# Interface mutations in a nanobody against UPF0102 protein A2970_01120

The target was the bacterial UPF0102 protein A2970_01120: MSLYRKKTGNQGELDATVYLKGQGFSIIQKNYRTRFGEIDIVAEKNKTLYFIEVKTRSNDSKGKPYESINFYKLTHLKRASDMFLLQNNYKNYKLKLALISILRDRGEISFFDDLEI

The starting nanobody, numbered sequentially rather than by an antibody scheme, was: QVQLVESGGGLVQAGGSLRLSCAASGRTSDIYMMAWFRRAPGKEREFVAAIYWDDGTTYYTDSVKGRFTISRDHAKNTVSLQMNSLRPEDTAVYYCAAESEDNQDSKGLASWGQGTRVTVSA

Predicted complex (target, then binder):
């Protein structure tokens, strides 16, 4: 399998992973899929478990990334996180839904951990 | 193993400039991204800038965009951070880091430098 194609196929998640690891997060799981939704990255830091959506855009013409997260996306992220917790024991962890926003043409990467349904 | 050595830190007045450098040695062939992080006194380490080794694509944290420029030199296996319009809040220990293809599933980044101190006085 081509290393170049692996890199380009998951570019946003590679960017997010370097960002998270460097900020002291531990990566627990990537691309956790259920019939109800998908979690791009599950990560932990300081007894907090983060269920993370990675959103990559060419520019910000559609508004800020957190403004583009719609109710259905958050609902699907929440459902997938519930499935993850049924299959994995994280007693006494704080739980957060989060977004990593990547704007490629501006060279920006941001983390938003105050998402709620 | 990859060894990273930072240089170029120091004391500078607000509005001034510094150029940090990070030299990579050892098994560098698997490195695909290099980055700068910083830790201010009493704060957690935060992302500053990153560059893809092959194509030169760059990323910056919002607070340094337009003031800092990351660049790489393939011949010297170095990455640099040009820091302009420095402010007191840029005061931190700056760390060079590298990520490799074989390390993607590990909890941490493949290699870290020891850090270089930058102090920006008012």
């Amino acid at each position: 399998m081509s290393l170049y194609r692996k890199k380009t196929g998951n570019q946003g998640e590679l960017d997010a992973t370097v960002y998270l690891k460097g900020q002291g997060f531990s990566i627990i799981q990537k691309n956790y899929r259920t019939r109800f939704g998908e979690i791009d990255i599950v990560a932990e830091k300081n007894k907090t478990l983060y269920f993370i959506e990675v959103k990559t855009r060419s520019n910000d013409s559609k508004g800020k990334p957190y403004e583009s997260i719609n109710f259905y996306k958050l609902t699907h992220l929440k459902r997938a996180s519930d499935m993850f917790l049924l299959q994995n024991n994280y007693k006494n962890y704080k739980l957060k839904l989060a977004l990593i926003s990547i704007l490629r043409d501006r060279g920006e990467i941001s983390f938003f951990d105050d998402l709620e349904i | 193993q990859v060894q990273l050595v930072e240089s170029g830190g120091g004391l500078v007045q607000a509005g001034g400039s510094l150029r940090l450098s990070c030299a990579a040695s050892g098994r560098t062939s698997d490195i695909y991204m290099m980055a700068w992080f910083r830790r201010a006194p009493g704060k957690e380490r935060e992302f500053v800038a990153a560059i893809y080794w092959d194509d030169g694509t760059t990323y910056y944290t919002d607070s340094v965009k337009g003031r800092f420029t990351i660049s790489r030199d393939h011949a010297k296996n170095t990455v640099s951070l040009q820091m302009n319009s420095l402010r007191p809040e840029d005061t931190a220990v700056y760390y060079c880091a590298a990520e490799s293809e074989d390390n993607q599933d590990s909890k941490g980044l493949a290699s870290w430098g020891q850090g270089t101190r930058v102090t920006v006085s008012a």

Every structure and outcome described here was predicted by computation, and none was measured.

## CDR2 and the target helix

The first variant carried Y52L. In the binder's CDR2, Y52 packed against target Q11 and D15 and hydrogen-bonded to both. The modelled interface deteriorated sharply, and no reliable pose emerged. Leucine cannot form those bonds, and it may have been a poor neighbour for two polar side chains.

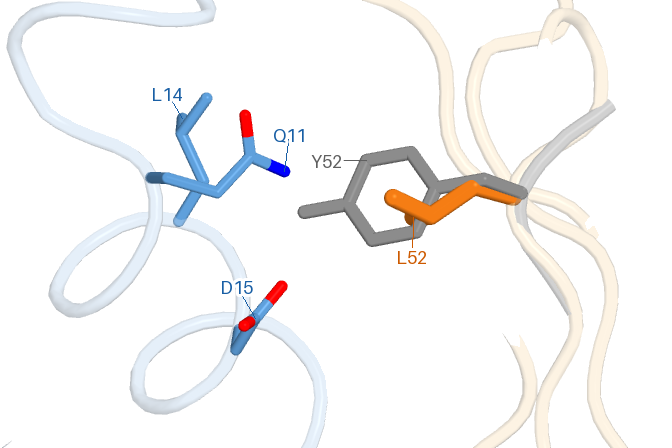
Y52L is laid onto the earlier pose, with the old side chain gray, the new one orange and target Q11, L14 and D15 blue. Here and below, any dashes link polar atoms that lie close in one sampled model; the text goes by what most predictions agree on, which may be fewer bonds.

Y59S/E101W/K107N altered Y59, which hydrogen-bonded to target D15 and lay against D15, I102 and G107. Binder E101 had no stable partner, and K107 rested on target S26. A severe deterioration followed, leaving the modelled placement uncertain. Lost packing at position 59 is a plausible cause, but the three effects could not be separated.

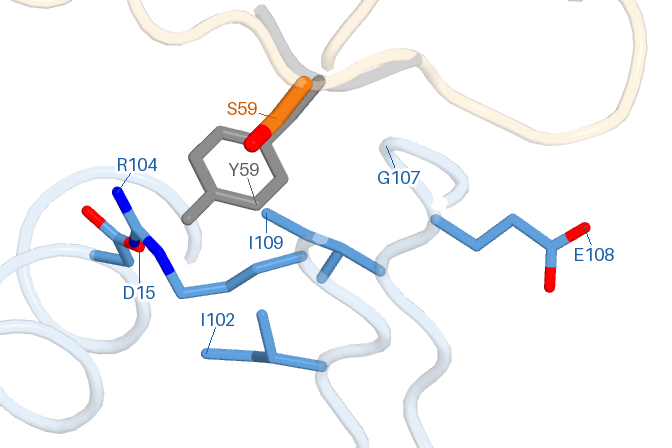
Y59S is shown with target D15, I102 and G107.

Y52T again replaced the tyrosine bonded to target Q11 and D15. The modelled interface held about level. Threonine only grazed those residues, and binder S106 lost a backbone hydrogen bond, but binder Y32 gained a hydrogen bond to target D15 and packing on V18. This compensation, and threonine's polarity, may explain why it fared better than leucine.

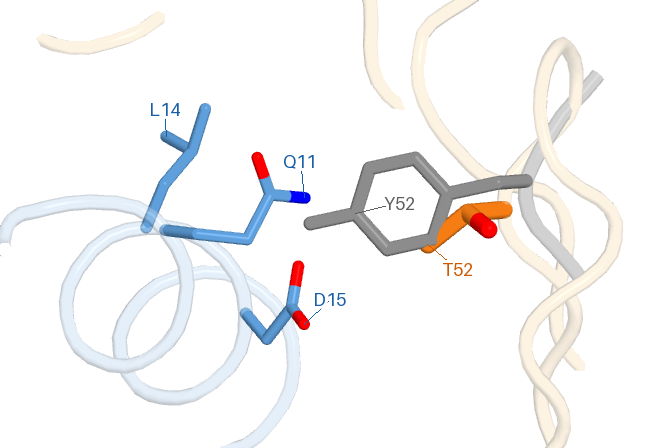
Y52T appears beside target Q11, L14 and D15.

## CDR3 and the flanking loops

In M34I/K107R/G108E, the original M34 had no steady contact, K107 lay on target S26, and G108 brushed target K21. The modelled interface improved, and this variant became the parent sequence. The mutated positions contacted much what they had before, while framework F37 and F47 gained packing on target Q23. The contacts did not reveal which mutation was responsible.

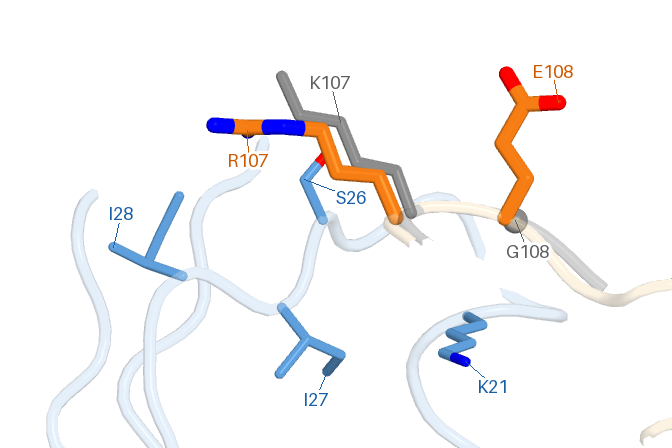
K107R/G108E is drawn with target K21, S26 and I27.

S106Q changed a residue whose backbone hydrogen-bonded to target K21. It made little difference to the modelled interface. The bond persisted, presumably because it did not depend on the side chain.

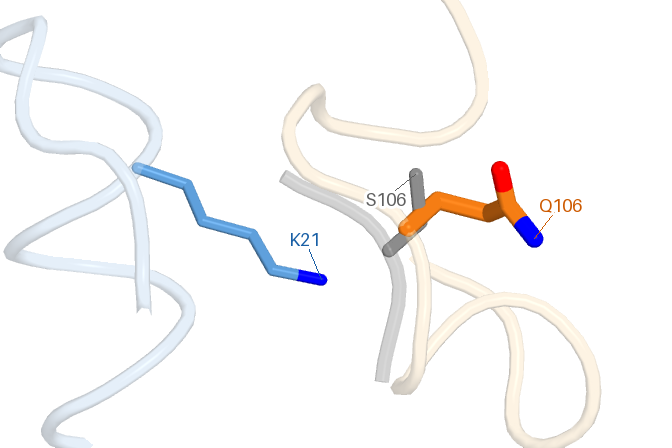
S106Q is shown next to target K21.

Y32F/D55Y/D105E involved Y32, in light contact with target L14 and V18; D55, without a steady partner; and D105, salt-bridged to target K30. The modelled interface deteriorated greatly. With no dependable pose, the lost hydroxyl, the added ring and the longer acid all remained possible causes.

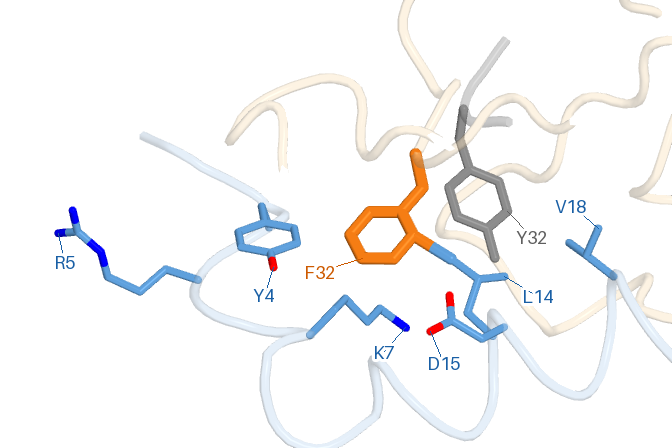
Y32F appears with target L14, D15 and V18.

R107Q exchanged the arginine resting on target S26. The result was an improved modelled interface and a new parent sequence. Glutamine kept that contact, packed on target I27 and hydrogen-bonded to its backbone. An amide probably suited the exposed backbone groups of this strand.

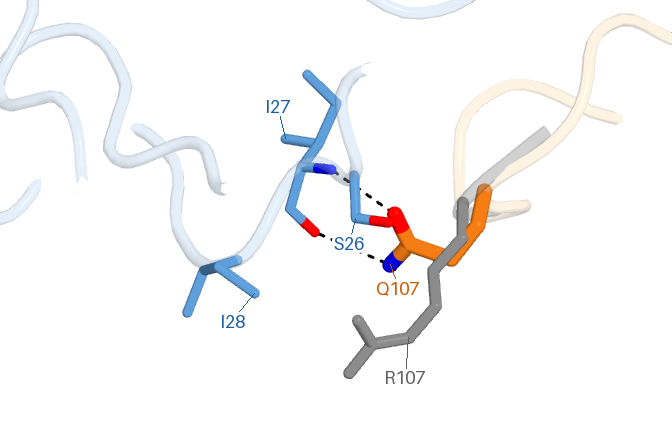
R107Q is drawn beside target S26, I27 and I28.

L109I altered the leucine seated against target V18, K21 and G22. The modelled interface deteriorated steeply, and the binder could not be placed with confidence. The two residues are isomers, so shape probably mattered: branching nearer the backbone may have spoiled a close fit to the helix.

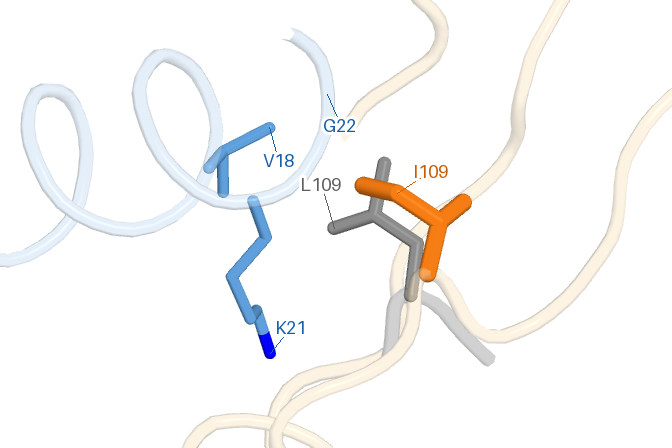
L109I is shown with target V18, K21 and G22.

D55S removed a CDR2 carboxylate that, in the current parent sequence, formed a salt bridge with target R5. The modelled interface deteriorated. Serine found no lasting partner, suggesting that the charge pair had been useful in this background.

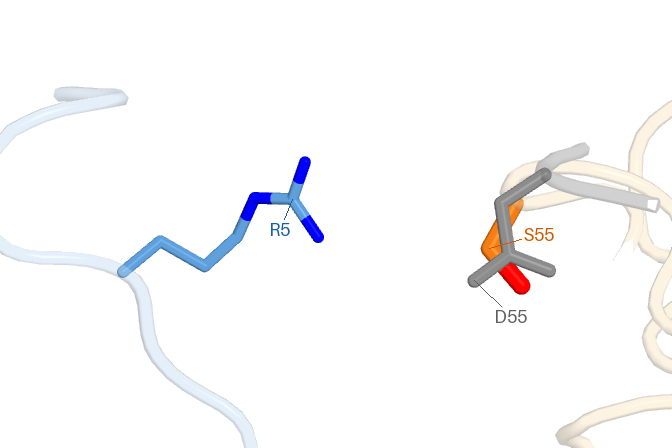
D55S appears with target R5.

Y32E put an acid in place of the CDR1 tyrosine, which now packed on target V18. The modelled interface was about as good as before. Glutamate lay against target L14, as did binder Y52, so the ring at position 32 seemed dispensable.

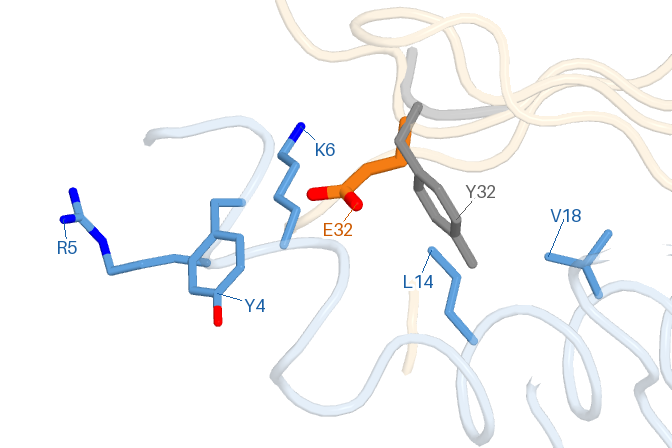
Y32E is drawn with target R5, L14 and V18.

E101N/Q107Y/L109Y lay wholly within CDR3. E101 had skimmed target S2 and Y4, Q107 had engaged target S26 and I27, and L109 had covered target V18, K21 and G22. The deterioration of the modelled interface was large, and no trustworthy pose remained. Crowding at position 109 would agree with the L109I result, although the other mutations may have contributed.

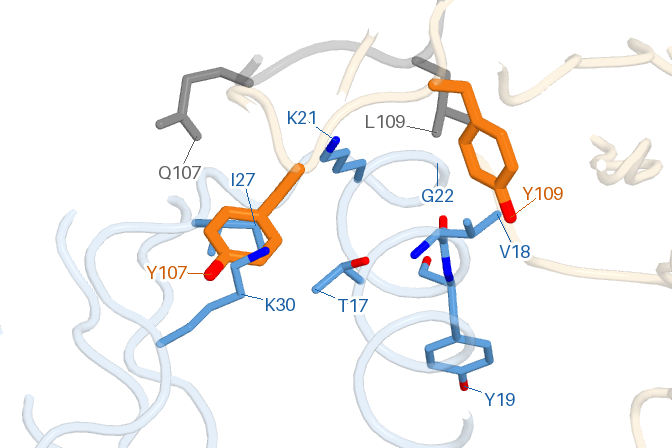
Q107Y/L109Y is laid onto the earlier pose near target V18, K21, G22 and I27.

## The surroundings of target D15

Y59H changed the tyrosine that hydrogen-bonded to target D15 and packed on D15, I102 and G107. The modelled interface deteriorated. Histidine preserved both interactions with D15 but lost the other two residues. New packing by binder D54 and D62 apparently did not make up the difference.

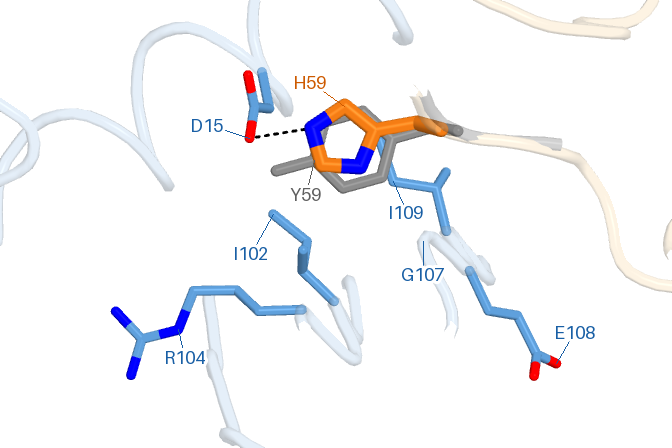
Y59H is shown among target D15, I102 and G107.

Y52R replaced a ring that touched target R5, Q11 and D15 and hydrogen-bonded to the latter two. This improved the modelled interface, and the variant became the parent sequence. Arginine packed on Q11 and formed a salt bridge with D15, which probably outweighed its closeness to the positive target R104. Binder Y32 also gained a hydrogen bond to D15, while binder Y59 shifted its packing from target G107 to I109.

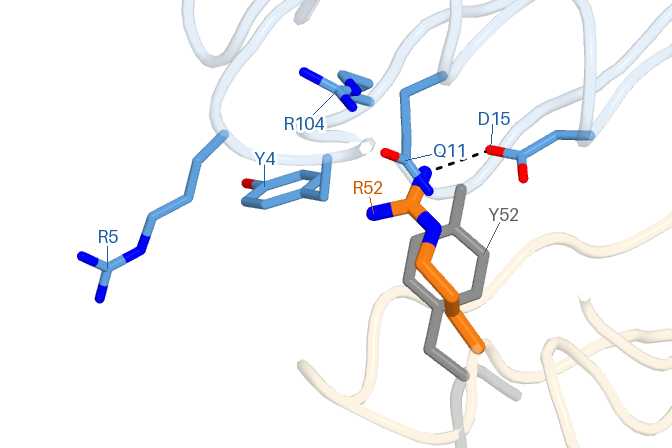
Y52R appears with target Q11, D15 and R104.

In M33H/T58Q/Q104F, M33 had lain against target D15 and V18, T58 had grazed target G107, and Q104 had rested on target L14. The modelled interface deteriorated severely, leaving no reliable pose. A rigid, polar histidine may have fitted the helix less well than flexible methionine, but that mutation was not tested alone.

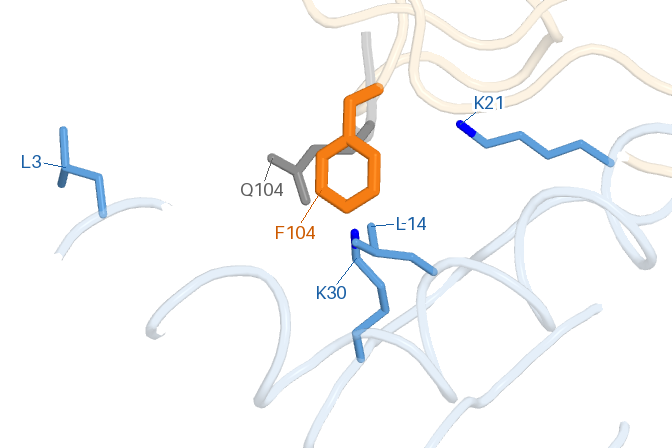
Q104F is drawn with target L14, K21 and K30.

Y32W enlarged a residue that now packed on target L14 and hydrogen-bonded to D15. The modelled interface neither improved nor deteriorated appreciably. Tryptophan touched target L14 and V18 without the hydrogen bond, and binder Q104 lost its packing on L14. Gains and losses seemingly cancelled.

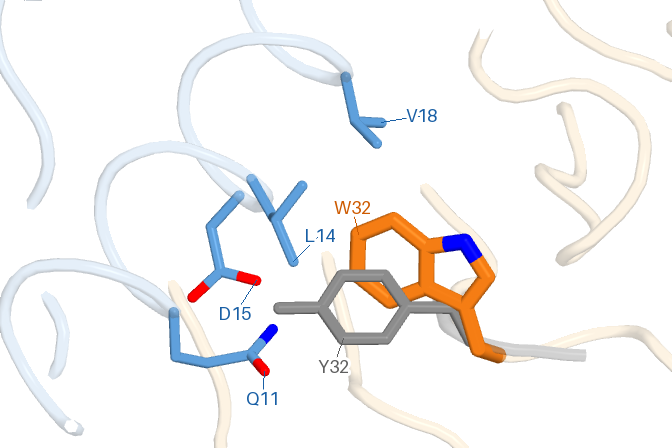
Y32W is shown beside target L14, D15 and V18.

R52S shortened the side chain that packed on target Q11 and paired with D15. Deterioration of the modelled interface followed. Serine made no steady contact, and binder Q107 lost its bond to the target I27 backbone. The missing salt bridge was a likely cause.

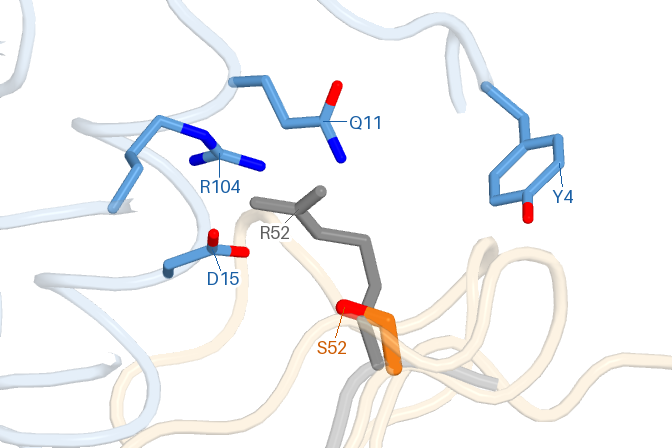
R52S appears with target Q11, D15 and R104.

D55S/Y59I/Q107R spanned two loops. D55 by now lacked a steady partner, Y59 hydrogen-bonded to target D15 and packed on D15, I102 and I109, and Q107 touched target S26 and bonded to the I27 backbone. The modelled interface improved, and all three mutations were kept.

S55 made no steady contact, and I59 retained packing on target D15 and I109. R107 stayed on target S26, hydrogen-bonded to the G24 backbone and formed a salt bridge with target E44. Binder S106 traded its bond to target K21 for bonds to S26 and I27. Closer engagement of this strand may explain the gain, though no single mutation can be credited. Both S55 and R107 had earlier lost direct comparisons, so their effects may have depended on context.

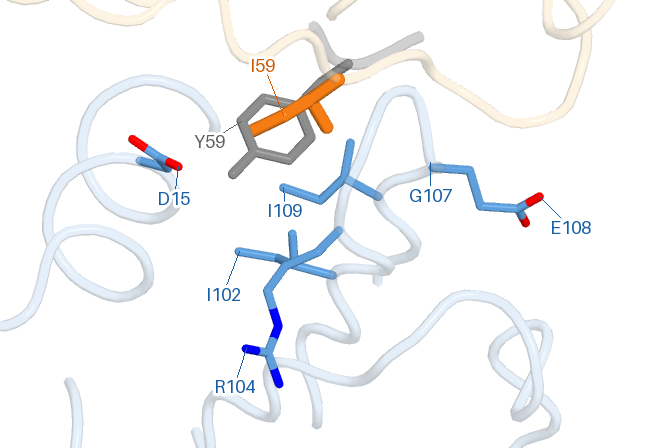
Y59I is drawn with target D15, I102 and I109.

## The whole interface

That variant was the best overall, with a modelled interface far better than the starting one. It carried M34I/Y52R/D55S/Y59I/K107R/G108E: QVQLVESGGGLVQAGGSLRLSCAASGRTSDIYMIAWFRRAPGKEREFVAAIRWDSGTTIYTDSVKGRFTISRDHAKNTVSLQMNSLRPEDTAVYYCAAESEDNQDSRELASWGQGTRVTVSA

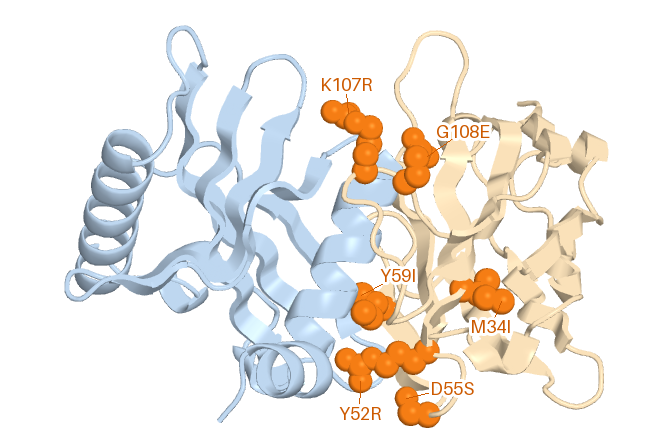
The final complex shows the target in pale blue, the binder in pale orange and the side chains that differ from the start as orange spheres.

The predictions favored a binder that covered the target helix from Q11 to Q23 with nonpolar side chains and paired with its charges. Binder M33, F37, F47, L109 and W112 supplied the packing, and E99 paired with target K21. Of these, only L109 was mutated alone, and even isoleucine was a poor substitute.

At binder position 52, the predictions favored arginine facing target D15. Tyrosine, threonine and serine did less well, and leucine was the residue to avoid. Position 59 appeared to need a side chain, such as tyrosine or isoleucine, that reached both D15 and a target isoleucine. Position 107 suited a long hydrogen-bond donor, glutamine or arginine according to context, able to reach the target backbone around S26.

Binder positions 32 and 106 tolerated the single mutations tried. The predictions argued against histidine at 59 and against reshaping L109, however conservative the exchange looked.